Student: The target is a YmgB/AriR family biofilm regulator from Pantoea piersonii: MSDKSSEMLLCTLKEKALSDEAAVRYLTIGMIVCELIRAEKPVSRKSICCKLLKRLEQTQDKEEERIYYRLFRMLFGRQ

The starting antibody Fv is: VH: EVKLVESGGGLVQPGGSLSLSCAASGFPSDDPAMTWVRQPPGKALEWLALIRSEELGFTTEYSASVKGRFTISRDNSQSILYLQMNALRAEDSATYYCTRNLGDLFYLLYWGQGTTLTVSS VL: DIQMTQSPASLSVSVGETVTITCRATKNIDDYLAWYQQKQGRSPQLLVYAADILRDGVPSRFSGSGSGTQFSLRINSLQSEDFGNYYCQHAYNPRITFGGGTKLEIK

Computed backbone of the complex, before any changes:
Amino acid sequence: MSDKSSEMLLCTLKEKALSDEAAVRYLTIGMIVCELIRAEKPVSRKSICCKLLKRLEQTQDKEEERIYYRLFRMLFGRQ
Amino acid sequence: EVKLVESGGGLVQPGGSLSLSCAASGFPSDDPAMTWVRQPPGKALEWLALIRSEELGFTTEYSASVKGRFTISRDNSQSILYLQMNALRAEDSATYYCTRNLGDLFYLLYWGQGTTLTVSS
Amino acid sequence: DIQMTQSPASLSVSVGETVTITCRATKNIDDYLAWYQQKQGRSPQLLVYAADILRDGVPSRFSGSGSGTQFSLRINSLQSEDFGNYYCQHAYNPRITFGGGTKLEIK
């Protein structure tokens, strides 16, 4: 496999991972956890949901809003 | 600034019909479930109907008190929620609230100011 | 359908007191319970969801608790702006129902 073929495959995998909705949800949760840790606050369902709702109410981006709604679905897992 | 504004309330005779609408502004999308709730003067809140997101096929649920008489619908291109009310009765007199759910969960995150319906002869 | 029984129906208290409002469900709803505050002449506002999670901007003197069929909203050090009506609501399934409400009045 040539160096150019390997480079194209890696770039494609990175783009696919970044556009993958599940990956974006995991990154969003990870960022919230990092914020809580840096602020020396507990990491719990309660604290994550508080941060998530704040992000939901502040966003002007339709795709971010969709991600946040799906994160709430994942955290509460019903219906 | 996010906002829900109900309109279409008024005075109606028993057996009459009325259509309520709820305009949403300042929200980035039209994705969540939406719900109608009413409150008769001096009384408790009462759930009426829910319509799910486009992703969930716009499916609907109705309380027993209004099923068959009321129809919930939405127009996502205009960001408007509707409630068609037929065969109105005196006990339908209330303030009617439009709400947006927390996504497809059943918590009522945003509420409008309400519009008042009076059914009397 | 799941019915919600809320008590007390009314409560007359002074600023600075601690109050507890209770809500009981006719079946297990896990932690799918919300509390709403409605001040005189205004729309209800979500205070608590998932039994114990405060909406952003709600003062820390509010706390929710419970699971299954028994739930409580506690208000410590009551402030003048806390008077009004409070409603519980189950969010367990799409056919939501509200408690009968609690009117919190200044003594």

How does it sit?

Tutor: Every structure and outcome here is predicted by computer, with no binding measured. Numbering runs sequentially along each chain. Heavy-chain CDR-H3 and light-chain Y49 cover the target's helical L53, F72 and F76, surrounded by salt bridges to target R45, E57, R66, R70 and R73.

Student: What is your verdict on heavy-chain P28W+L102I: help, hindrance or neither?

Tutor: Neither, by prediction, so the start remains the working design. Heavy-chain P28 rests against target Q60 and E65, whereas tryptophan only grazes target K62. Isoleucine preserves leucine's hydrophobic contact with target F72.

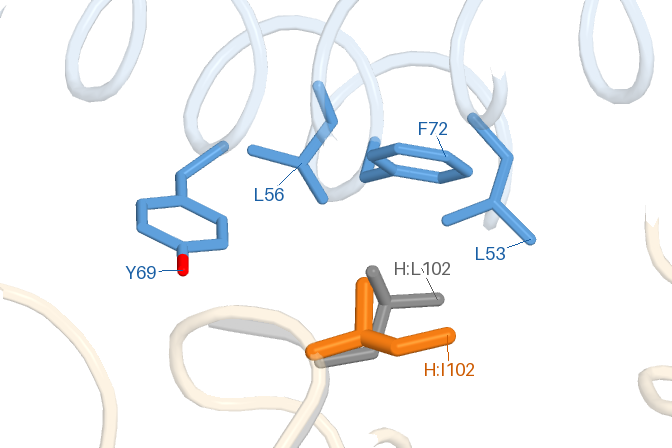
Heavy-chain L102I near target Y69 and F72, with the old side chain gray, the new orange and the target blue. Dashes in these pictures mark polar contacts in a single prediction; only those that persist from model to model count as bonds in the text.

Student: What does heavy-chain L102I + light-chain Y32D do to binding?

Tutor: It greatly weakens predicted binding. Light-chain Y32 hydrogen-bonds to the target's F76 backbone and lies against its R78. Since L102I was just tolerated, suspicion falls on the aspartate, but no reliable complex emerges to inspect.

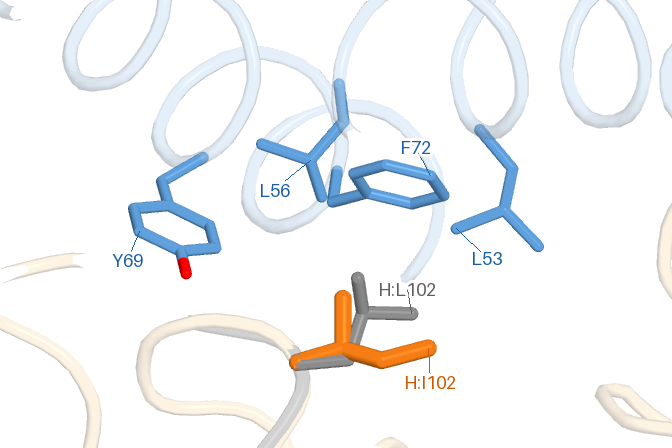
Heavy-chain L102I beside target L53, L56, Y69 and F72.

Student: Sort heavy-chain F106D+L109I + light-chain Y92R: stronger binder, weaker binder or no change.

Tutor: No change is predicted, and none is kept. Heavy-chain position 109 leaves target L53 and light-chain position 92 leaves target R78, perhaps offset by new heavy-chain contacts with target Y69.

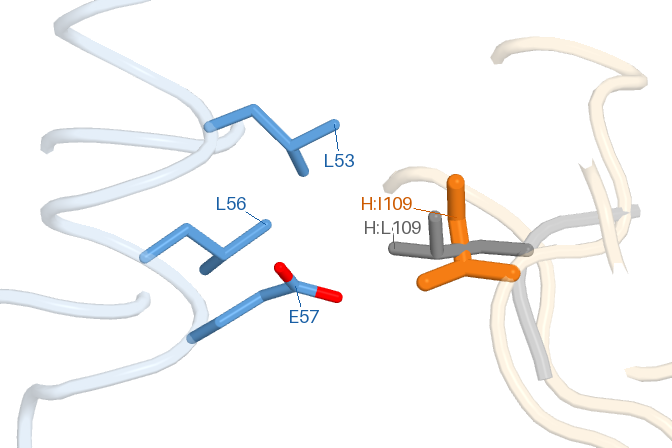
Heavy-chain L109I beside target L53, L56 and E57.

Student: Is heavy-chain D104Y + light-chain Y32H+D56Q a help, a hindrance or neither?

Tutor: A large predicted hindrance. Tyrosine cannot replace heavy-chain D104's salt bridge to target R73, and histidine may not reproduce light-chain Y32's contacts. Without a dependable structure, the cause stays open.

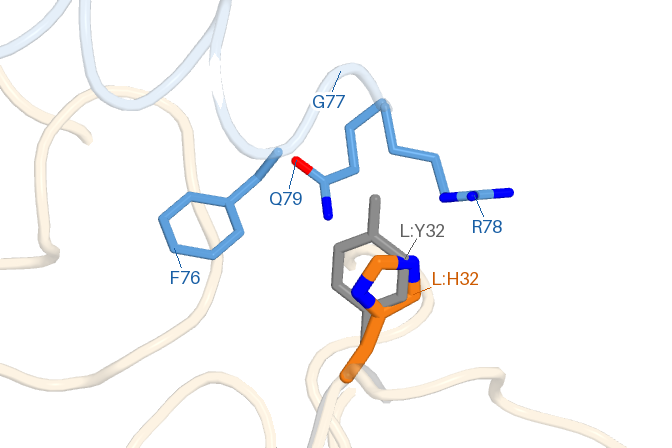
Light-chain Y32H, overlaid on the earlier pose, near target F76 and R78.

Student: What does light-chain D31E+I53L do?

Tutor: Nothing notable; predicted binding holds, and the working design stays. Glutamate retains the salt bridge to target R45, while leucine keeps target K46 and F76 but loses C49. Both conserve the original chemistry.

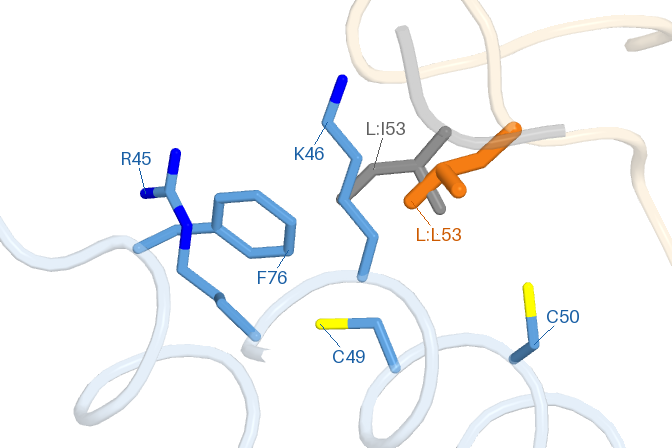
Light-chain I53L beside target K46, C49 and F76.

Student: Stronger, weaker or unchanged with heavy-chain G26A+L105D?

Tutor: Much weaker, as modelled. Heavy-chain L105 covers target F72 and F76; aspartate abandons them for a salt bridge with target R78. Heavy-chain position 26 makes no lasting contact either way, so lost hydrophobic cover is the likelier cause.

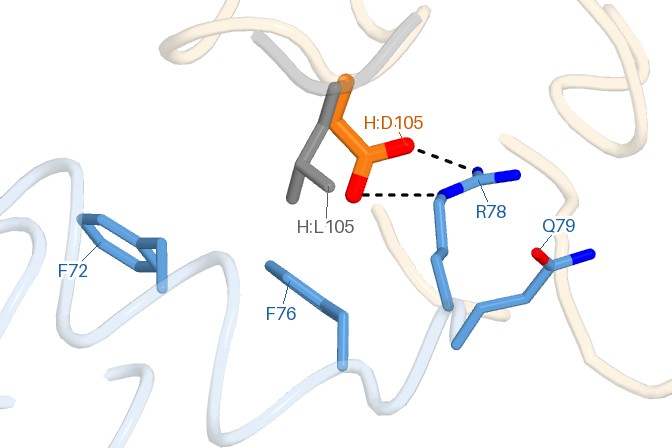
Heavy-chain L105D beside target F72, F76 and R78.

Student: Your verdict on heavy-chain G103L + light-chain L54I?

Tutor: A large hindrance to predicted binding. The original glycine just brushes target Y69, and the original leucine target C50. The variant cannot be placed reliably; perhaps CDR-H3 needs glycine's small size or backbone freedom.

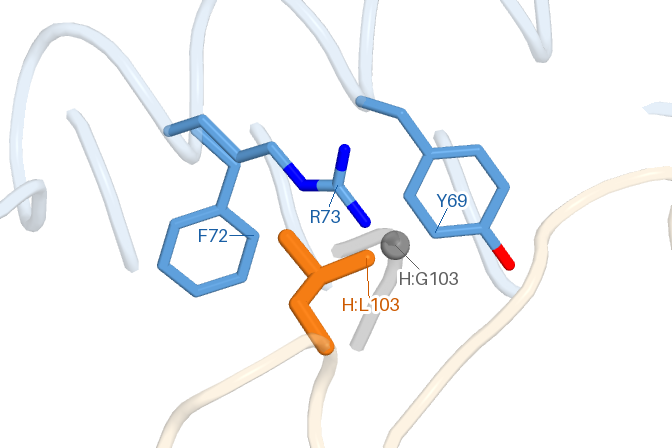
Heavy-chain G103L beside target Y69, F72 and R73.

Student: How does heavy-chain S29G+P32L affect binding?

Tutor: It weakens it, in the prediction. Glycine keeps the backbone hydrogen bond to target E65 but loses serine's side-chain bond and its contact with target K62. Leucine, like proline, meets target Y69. Either change might also loosen the loop.

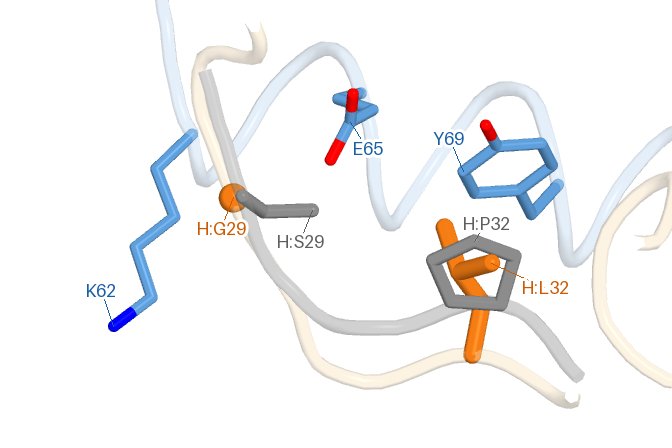
Heavy-chain S29G+P32L beside target K62, E65 and Y69.

Student: Which bin for heavy-chain P28T + light-chain D30G+Y49F?

Tutor: Stronger predicted binder, and the new working design. Phenylalanine keeps tyrosine's contacts with target F72 and F76, losing those with L53 and the C49 backbone. Threonine touches the target more lightly than proline while its neighbors gain contacts, and glycine drops a faint contact with target R78. No single change can be credited.

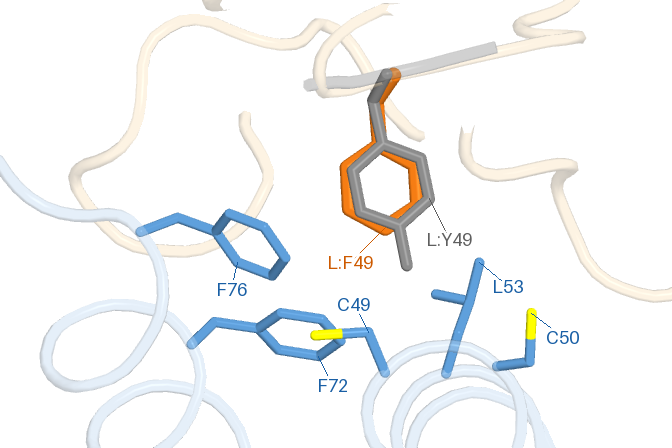
Light-chain Y49F beside target C49, L53, F72 and F76.

Student: Does heavy-chain T28K + light-chain A50Y help, hinder or neither?

Tutor: It hinders predicted binding. Lysine adds a hydrogen bond to target Q60 and contacts nearby. Tyrosine keeps alanine's contact with target F76 and bonds to target R45, which loses its salt bridge to light-chain D31. That loss may outweigh the additions.

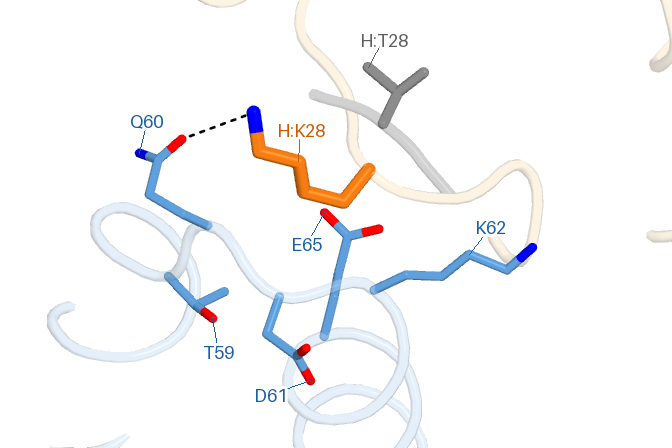
Heavy-chain T28K beside target Q60, D61, K62 and E65.

Student: What does heavy-chain F27H + light-chain D52S do?

Tutor: It strengthens predicted binding, and both carry forward. Histidine meets target Q60 as phenylalanine does, while serine loses a backbone hydrogen bond to target K46. Light-chain D56 no longer sits close to the like-charged target E57, which may help, though the contacts don't clearly explain the gain.

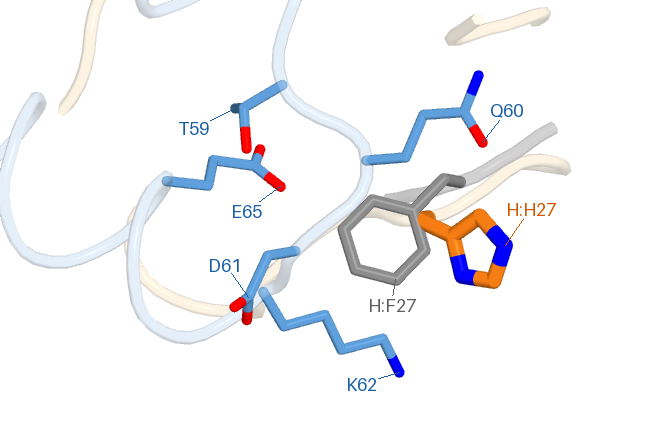
Heavy-chain F27H beside target Q60, K62 and E65.

Student: How would you sort heavy-chain G103I + light-chain Y32D+R55H?

Tutor: A far weaker binder is expected, with no trustworthy arrangement. The changes remove the loop's glycine, the ring against target F76 and the arginine paired with target E57. Any could matter.

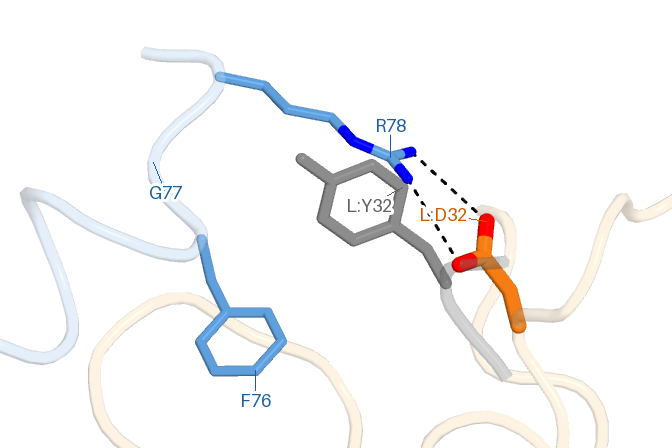
Light-chain Y32D beside target F76, G77 and R78.

Student: Help, hindrance or neither for heavy-chain M34E + light-chain Y32L?

Tutor: Neither, really, in the model; the working design stands. Leucine still contacts target F76 without tyrosine's hydrogen bond, suggesting that bond is dispensable. Heavy-chain position 34 stays off the interface.

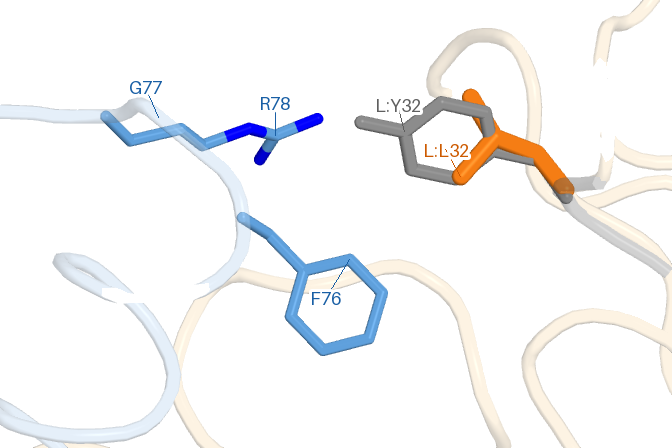
Light-chain Y32L beside target F76, G77 and R78.

Student: What happens to binding with heavy-chain G103N + light-chain N93S?

Tutor: It is predicted to fall sharply, leaving no credible complex. The original residues only skim target Y69 and R78, respectively. Every design replacing this glycine fares badly, which implicates it, although it never changes alone.

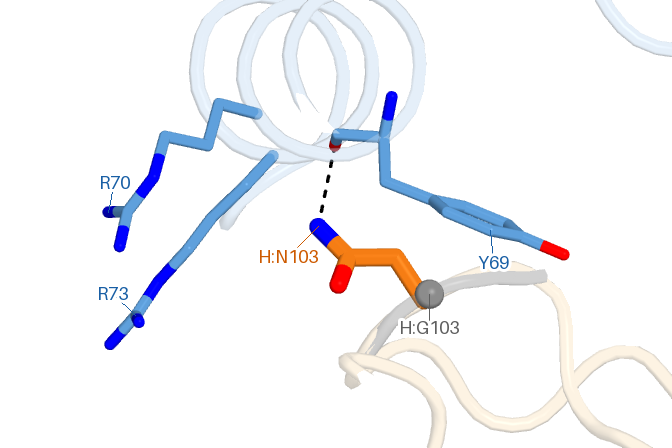
Heavy-chain G103N beside target Y69, R70 and R73.

Student: Stronger, weaker or no change for heavy-chain Y107F + light-chain Y32L?

Tutor: Stronger, by prediction; both join the working design. Phenylalanine settles against target F76, which heavy-chain Y107 hardly reaches, and leucine again gives up the hydrogen bond but touches that ring. A more nonpolar surround plausibly suits it, though neither change is isolated.

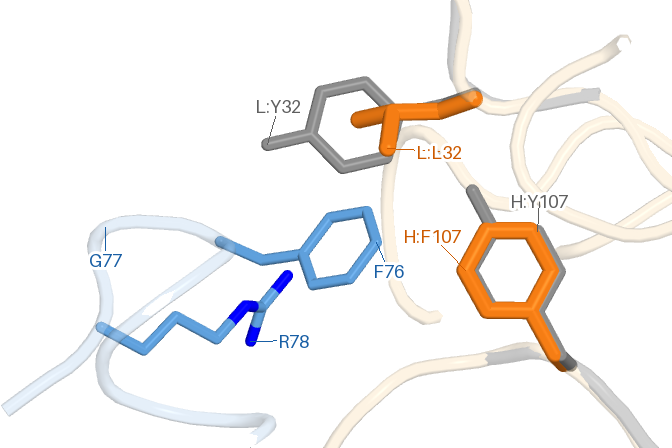
Light-chain Y32L + heavy-chain Y107F beside target F76 and R78.

Student: And your verdict on heavy-chain D104S+L105F?

Tutor: A large predicted hindrance. Serine forfeits the salt bridge to target R73. Phenylalanine keeps leucine's contacts, but heavy-chain F107 and light-chain L32 lose target F76. Lost charge, crowding or both could be responsible.

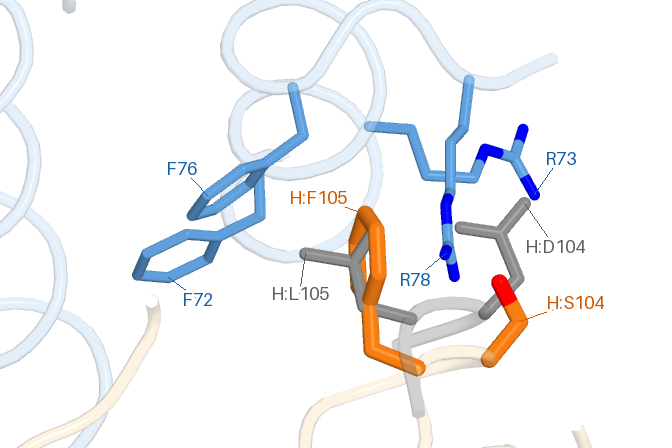
Heavy-chain D104S+L105F beside target F72, R73, F76 and R78.

Student: Which design comes out best?

Tutor: The one carrying heavy-chain F27H+P28T+Y107F and light-chain D30G+Y32L+Y49F+D52S. It is predicted to bind far better than the start, with a confidently modelled interface: VH: EVKLVESGGGLVQPGGSLSLSCAASGHTSDDPAMTWVRQPPGKALEWLALIRSEELGFTTEYSASVKGRFTISRDNSQSILYLQMNALRAEDSATYYCTRNLGDLFFLLYWGQGTTLTVSS VL: DIQMTQSPASLSVSVGETVTITCRATKNIGDLLAWYQQKQGRSPQLLVFAASILRDGVPSRFSGSGSGTQFSLRINSLQSEDFGNYYCQHAYNPRITFGGGTKLEIK

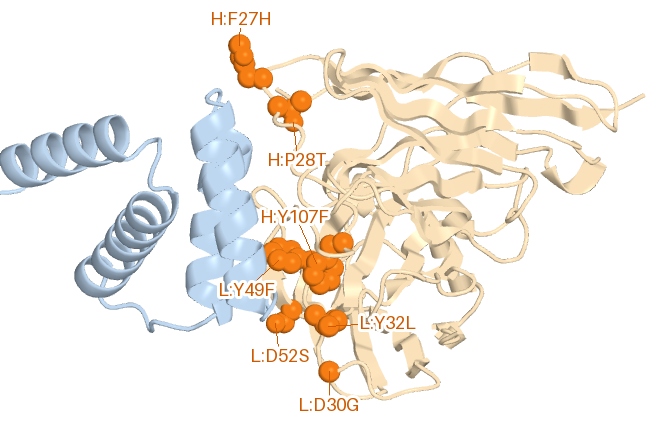
The final complex, with the target pale blue, the binder pale orange and changed side chains as orange spheres.

Student: What does this target want from a binder?

Tutor: The predictions favor nonpolar cover over target L53, F72 and F76, supplied by heavy-chain L102, L105, F107 and L109 and light-chain L32, F49 and A50. Around it they favor complementary charges: heavy-chain E55 facing target R70 and R73, heavy-chain D104 facing target R73, light-chain D31 facing target R45, and light-chain R55 facing target E57. Small polar heavy-chain T28 and S29 hydrogen-bond to target E65.

Because the changes come in groups, the cautions are inferences: keep heavy-chain G103 and D104, avoid aspartate at heavy-chain 105 and light-chain 32, and be wary of extra bulk at heavy-chain 105 or light-chain 50, even when it adds contacts.